# Fitting a minibinder to a DUF2231 protein

The surface this minibinder covers is a largely helical patch of nonpolar side chains, bordered by arginines, on a DUF2231 domain-containing protein from Cellulomonadaceae.

Target sequence: MTTPDGPRHLDPDPDSTTGRTDAPPLVGLALRLEDEERLDPVVDALRPLARSLVSDPARRAVLLGRQMGHSLHPLLTDVPIGTWVSALALDVVGGRSARPAARRLIGLGILAAVPTAVTGLADWSHTSQRNSRVGVVHAAGNTVGLLLFGASWIARGRGHHARGVTLGMLGGAAAGASGFLGAHLSLARNVNARDEAFADSLPAAGADRTGEELTV

Starting binder: LSELRKFAAKFPIEVLELQLEEAKDDGDDDDVEAYEATLEVFESFDNGNPNPEEVFEFFAFLRR

This is the structural model for those sequences.
Amino acid sequence: MTTPDGPRHLDPDPDSTTGRTDAPPLVGLALRLEDEERLDPVVDALRPLARSLVSDPARRAVLLGRQMGHSLHPLLTDVPIGTWVSALALDVVGGRSARPAARRLIGLGILAAVPTAVTGLADWSHTSQRNSRVGVVHAAGNTVGLLLFGASWIARGRGHHARGVTLGMLGGAAAGASGFLGAHLSLARNVNARDEAFADSLPAAGADRTGEELTV
Amino acid sequence: LSELRKFAAKFPIEVLELQLEEAKDDGDDDDVEAYEATLEVFESFDNGNPNPEEVFEFFAFLRR
């Protein structure tokens, strides 16, 4: 009996789960990015680098946060996000006397972005192709944000406060948009989300499988 | 979602307008120039008519 299981039965039904016409716009955006095959050359070029990063078992365990029972990367993101949001807040409410503090916060976030990016690359190294596509867009958005905060830090150091504020606002927008994709990977797709001891946690309704895309 | 997108476009412009007025009150000519250039570009995106060449020149200006 082959009729219900035909390999050519992949056409989307408007009333099925695939190709939902009632999906919220941002869900639709994430799904389109997952299916964007034009990202594959970038994914395939970066994957060997990421897999080299986690080739040593001891380094892999540290970078993936295995000793904590969940991914280290999202924890580390608190530092760039916290310092950059605080700097932008000081730009709005801190006045002239807060300008050196805002610049220092941006600098701390830039420094923290390095280990944050390394752990993110490690999390990404063994994702499915669909999650890998979203991950490179996320990494590109974070890179744009980092460059803009770097330019802000430099402009502020040269005495160009308003240029620094503008570049920081643009950096924050890029990082924020990228943060949406990061949350998609960690919360909606459960990339490196939990130790197998916690596998009995049920995903939200409609969520994909957990853990099978990461074998570390 | 349309209301969220409108807020995201308008809120930065309102912040920049407040910052511009403070820079004018302080006599910070360099900051005034930078905020005015920023507002011109941000408003072009809000109006749906951005020019890639003008955006490139704007980033070149910010780097100076």

All structures and outcomes here are computed, and none is confirmed by experiment. Each round changes binder residues in the reference, the best design so far, and the changes carry forward only if the variant outperforms it.

## Round 1

Leu16 to Tyr, Asp31 to Lys and Thr38 to Gln lower predicted affinity sharply. In the reference, Leu16 rests on target Met169, while Asp31 and Thr38 hydrogen-bond to the target's Ala162 backbone and Thr166, respectively. The variant has no reliable pose, perhaps because larger side chains crowd these contacts.

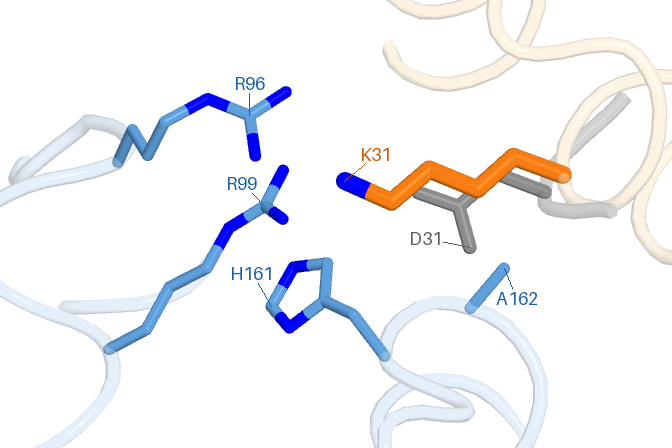
Asp31 to Lys, overlaid on the reference pose, with the old side chain gray, the new one orange and target Arg96, Arg99, His161 and Ala162 blue. Only one of the repeated predictions is pictured each time, with dashes for its possible hydrogen bonds; a bond that most other predictions lack is treated as absent in the text.

## Round 2

With Leu16 to Met, Phe42 to Tyr and Phe59 to Met, the design greatly underperforms in silico. Both phenylalanines originally lie against target Leu170. The new contacts are uncertain, but a polar hydroxyl and flexible methionines may suit this nonpolar patch poorly.

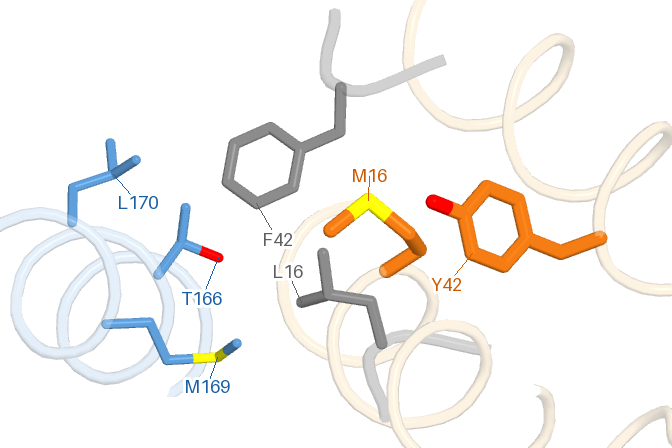
Leu16 to Met and Phe42 to Tyr near target Thr166, Met169 and Leu170.

## Round 3

For Gln19 to Leu, Tyr35 to Asn and Phe42 to Trp, the predicted effect is strongly negative. No dependable pose emerges. Leucine cannot reproduce a side-chain hydrogen bond from Gln19 to the target's Asp91 backbone, and asparagine probably covers less of target Ala162 and Val165 than Tyr35 does.

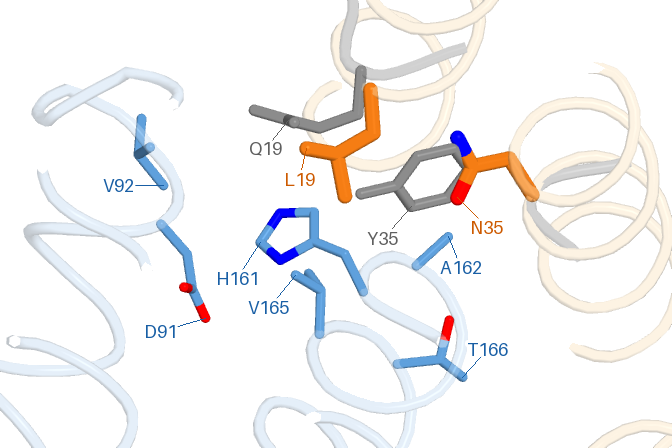
Tyr35 to Asn and Gln19 to Leu on the reference pose, with target Asp91, Ala162 and Val165.

## Round 4

Leu16 to Val, Tyr35 to Gln and Phe42 to Leu bring a steep fall in predicted affinity. The original residues cover target Ala162, Val165, Met169 and Leu170. All three replacements are smaller, so lost packing may explain the unsettled pose.

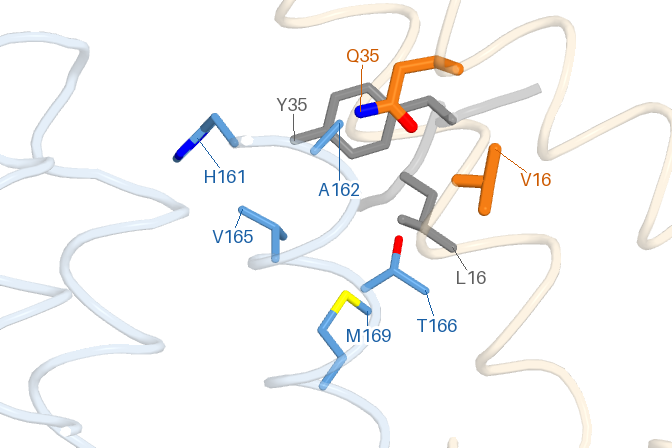
Tyr35 to Gln and Leu16 to Val on the reference pose, with target Ala162, Val165 and Met169.

## Round 5

The variant carrying Leu1 to Tyr, Phe58 to Gln and Leu62 to Phe underperforms badly in silico. In the reference, Leu1 meets target Pro25, Phe58 grazes target Thr166, and Leu62 sits among target Arg163, Thr166 and Leu167. A rigid ring may not fit that last site, although the variant's placement is too uncertain to tell.

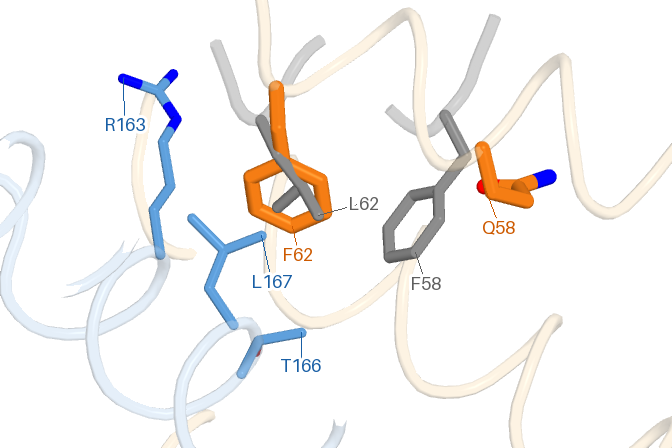
Leu62 to Phe and Phe58 to Gln beside target Arg163, Thr166 and Leu167.

## Round 6

Val15 to Ile, Leu16 to Ile and Phe61 to Tyr raise predicted affinity greatly, and the variant becomes the reference. In helix 1, Val15 only brushes target Val92, whereas Ile15 reaches target Met169, which Ile16 also contacts. In helix 3, Tyr61 retains the packing and backbone hydrogen bond with target Arg163, and the unchanged Phe58 settles against target Thr166. Fuller nonpolar packing plausibly explains the gain, but no single change can be credited.

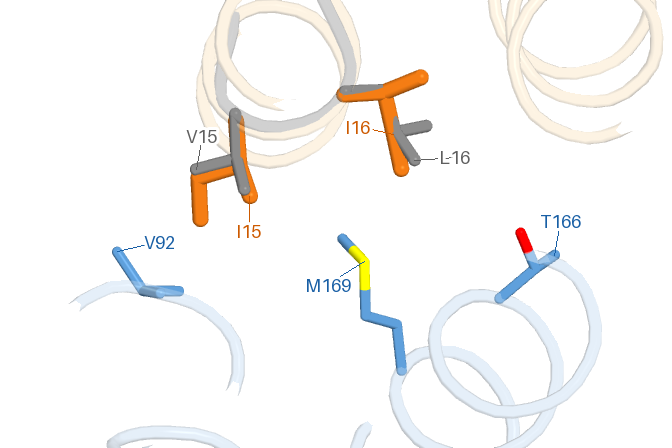
Leu16 to Ile and Val15 to Ile beside target Val92, Thr166 and Met169.

## Round 7

Ile16 to Phe, Ala34 to Phe and Asn51 to Thr have a large negative predicted effect. Ile16 and Ala34 lie against target Met169 and Ala162, respectively, while loop residue Asn51 has no stable target contact. The pose becomes unreliable, possibly because the added rings hold the helices off the target.

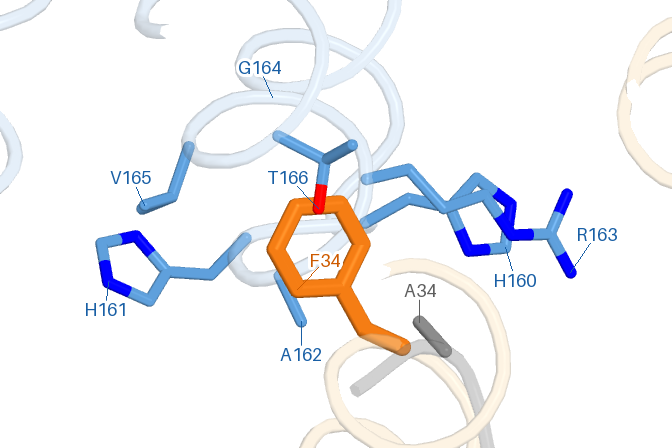
Ala34 to Phe on the reference pose, with target His160 through Thr166.

## Round 8

After Asp28 to Glu, Phe59 to Ile and Tyr61 to Ala, predicted affinity falls sharply. Asp28 only skims target Arg96 and Arg99 in this reference, whereas Phe59 and Tyr61 cover target Leu170 and Arg163. Removing both rings may be why the variant finds no clear placement.

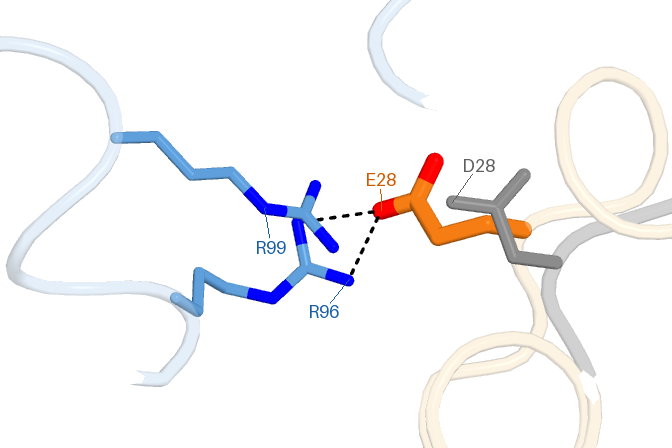
Asp28 to Glu near target Arg96 and Arg99.

## Round 9

Combining Gln19 to Ser, Asp28 to Tyr and Phe59 to Ile gives a strongly negative predicted effect. The new contacts cannot be assigned. Serine may be too short to reach the target's Asp91 backbone, and isoleucine may not replace the ring on target Leu170.

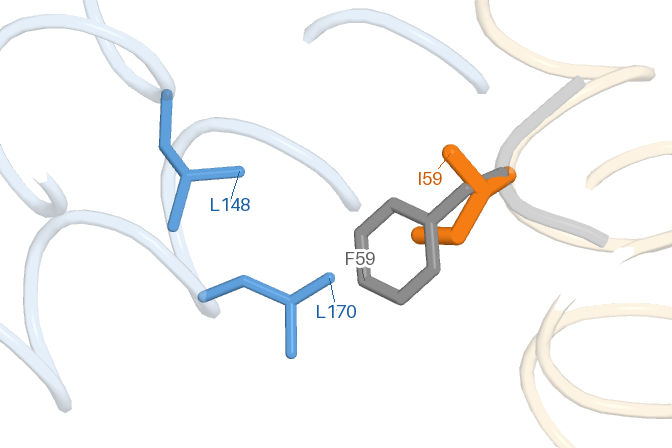
Phe59 to Ile on the reference pose, with target Leu148 and Leu170.

## Round 10

With Ile15 to Val, Thr38 to Ser and Tyr61 to Ser, the binder underperforms by a wide margin in silico. The changes trim side chains resting on target Met169, Thr166 and Arg163, respectively. The pose is doubtful, suggesting that hydroxyl groups alone do not compensate for lost packing.

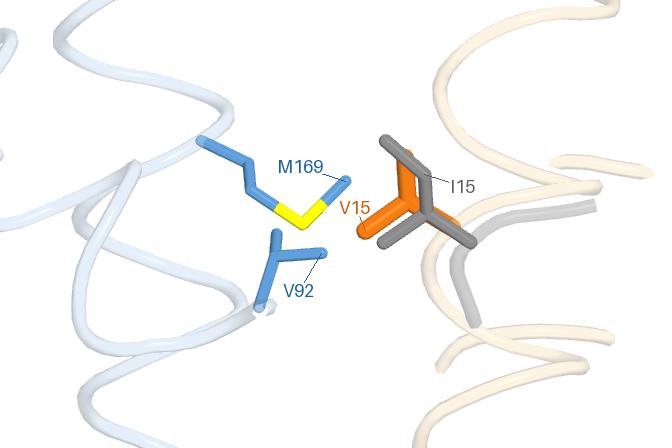
Ile15 to Val near target Val92 and Met169.

## Round 11

Ile15 to Met, Tyr35 to Ala and Phe42 to Ile cause a large drop in predicted affinity. Helix 2 loses the rings that cover target Ala162, Val165 and Leu170, and a more flexible residue replaces Ile15 at target Met169. Either could account for the poorly defined complex.

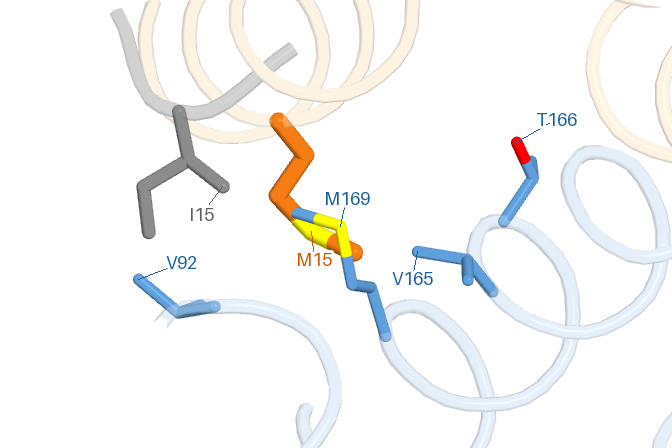
Ile15 to Met on the reference pose, with target Val92 and Met169.

## Round 12

The predicted effect of Tyr35 to Glu, Phe42 to Trp and Leu62 to Val is heavily negative. No trustworthy pose remains. Glutamate brings charge to a position facing nonpolar target Ala162 and Val165, which is probably costly, while the other changes reshape side chains at target Leu170 and Leu167.

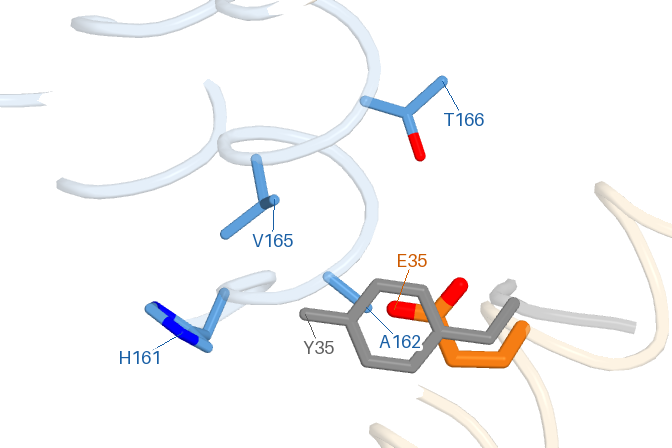
Tyr35 to Glu on the reference pose, with target Ala162 and Val165.

## Round 13

Leu1 to Gln, Asp31 to Phe and Phe42 to Tyr yield a design that severely underperforms in silico. In this reference, Asp31 forms a salt bridge with target Arg99 and a hydrogen bond to the target's Ala162 backbone. A phenyl ring can supply neither, which may contribute to the uncertain pose.

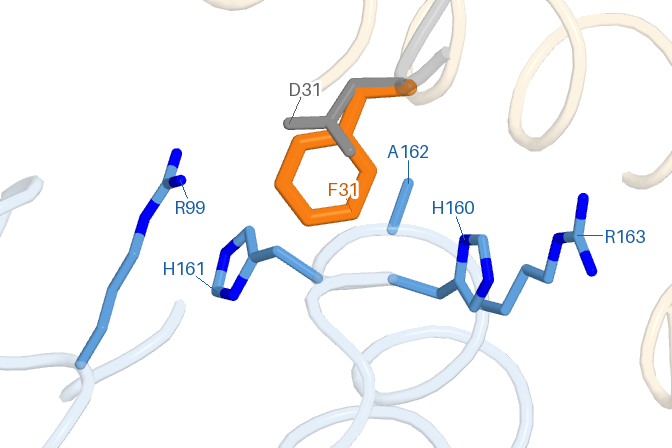
Asp31 to Phe on the reference pose, with target Arg99 and Ala162.

## Round 14

With Asp30 to Asn, Ala34 to Leu and Tyr35 to Arg, predicted affinity plunges. Asp30 originally hydrogen-bonds to target His160 and pairs with target Arg163. The variant cannot be placed reliably, but leucine may crowd target Ala162, and arginine seems ill suited to the nonpolar surface under Tyr35.

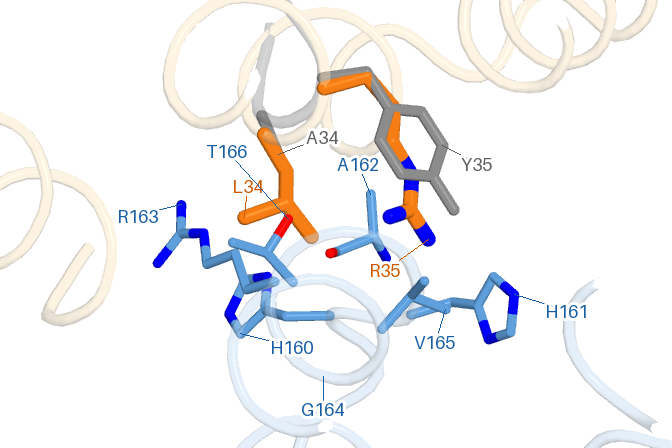
Tyr35 to Arg and Ala34 to Leu on the reference pose, with target His160 through Thr166.

## Round 15

Gln19 to Arg, Asp26 to Leu and Leu62 to Gly have a markedly negative predicted effect, leaving the pose unresolved. Leucine cannot keep Asp26's salt bridge to target Arg96. Glycine offers no side chain to target Arg163, Thr166 and Leu167, and may also loosen helix 3.

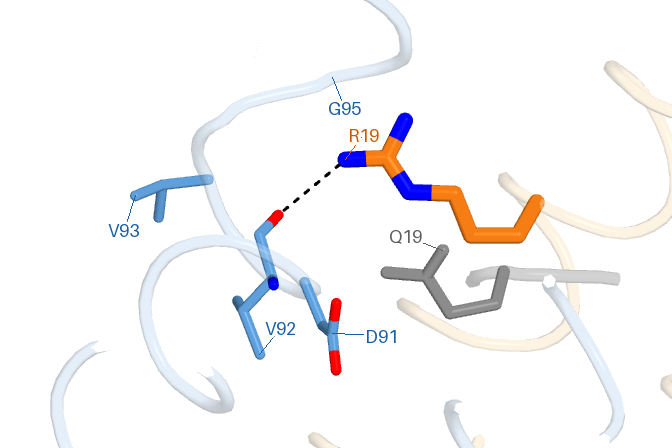
Gln19 to Arg near target Asp91, Val92, Val93 and Gly95.

## Round 16

Asp26 to Gly, Asp31 to Glu and Phe42 to Trp send predicted affinity far below the reference. Glycine removes the charge paired with target Arg96, while glutamate and tryptophan may be too large for the sites at target Ala162 and Leu170. Without a credible pose, these explanations remain tentative.

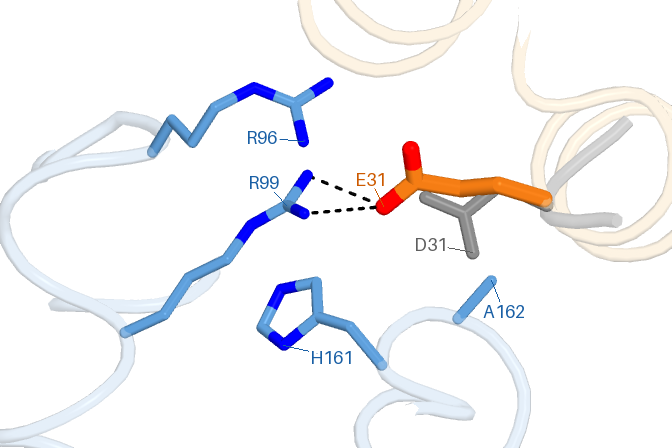
Asp31 to Glu near target Arg96, Arg99, His161 and Ala162.

## Round 17

With Asp28 to Glu, Asp31 to Asn and Arg63 to Phe, the design outperforms the reference in silico and replaces it. The longer Glu28 forms salt bridges from its loop to target Arg96 and Arg99, which Asp28 scarcely reaches. Asn31 gives up the salt bridge to target Arg99 but keeps the packing and hydrogen bond at target Ala162. Where Arg63 only grazes target Arg158, Phe63 lies against target Ala151 and Leu167.

Elsewhere, Asp30 loses its bonds to target His160 and Arg163, Phe58 loses its packing on target Thr166, and Arg64 sits near the like charge of target Arg163. Together, the new contacts apparently outweigh these costs.

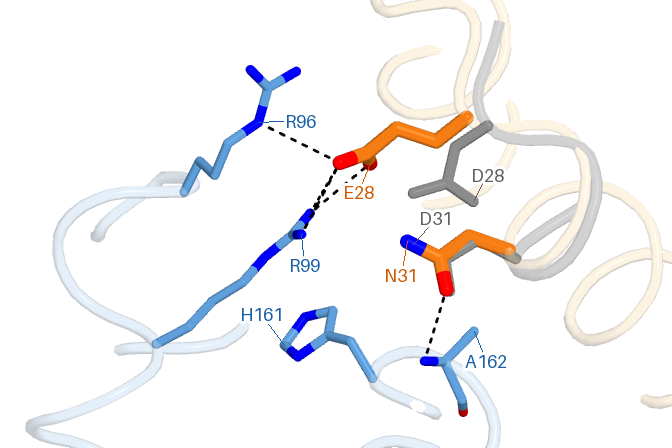
Asp31 to Asn and Asp28 to Glu near target Arg96, Arg99 and Ala162.

## Round 18

After Ile15 to Leu, Thr38 to Asn and Arg64 to Ala, predicted affinity falls steeply. Alanine should relieve repulsion from target Arg163, yet no convincing pose results. Any benefit may be overwhelmed by disturbing Ile15's fit against target Val92 and Met169, or Thr38's against target Thr166.

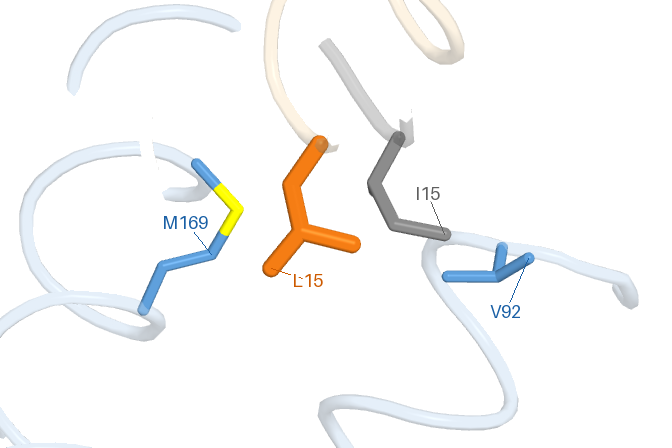
Ile15 to Leu near target Val92 and Met169.

## What the target wants from a binder

The best design comes from round 17 and far outperforms the start in silico. It carries Val15 to Ile, Leu16 to Ile, Asp28 to Glu, Asp31 to Asn, Phe61 to Tyr and Arg63 to Phe.

Final binder: LSELRKFAAKFPIEIIELQLEEAKDDGEDDNVEAYEATLEVFESFDNGNPNPEEVFEFFAYLFR

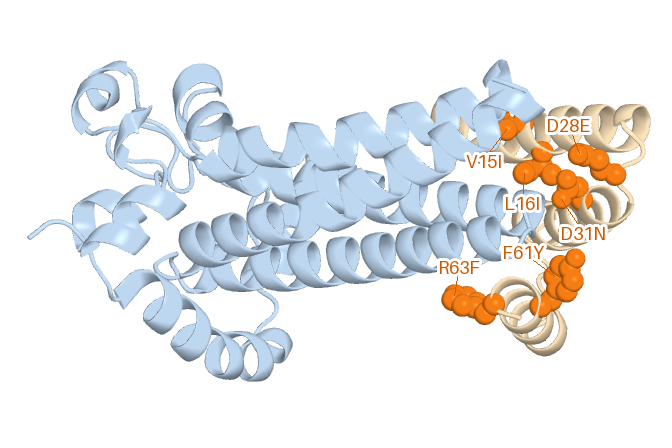
The final complex, with the target pale blue, the binder pale orange and side chains that differ from the start as orange spheres.

The predictions favor closely fitted nonpolar side chains: Ile15 and Ile16 on target Met169, Ala34 on target Ala162, Tyr35 over target Ala162 and Val165, Phe42 and Phe59 on target Leu170, and Leu62 and Phe63 around target Leu167. Tyr61 adds a ring along target Arg163.

Among polar residues, they favor sufficient reach without excess bulk. Gln19 and Asn31 hydrogen-bond to the target backbone at Asp91 and Ala162, Thr38 bonds to target Thr166, and acidic Glu28 spans target Arg96 and Arg99.

Because changes always come in groups, preferences at single positions remain inferences. With that caution, the predictions argue against enlarging binder positions 31 and 34, removing the rings at 35, 59 and 61, or replacing Gln19, Thr38, Phe42 and Leu62.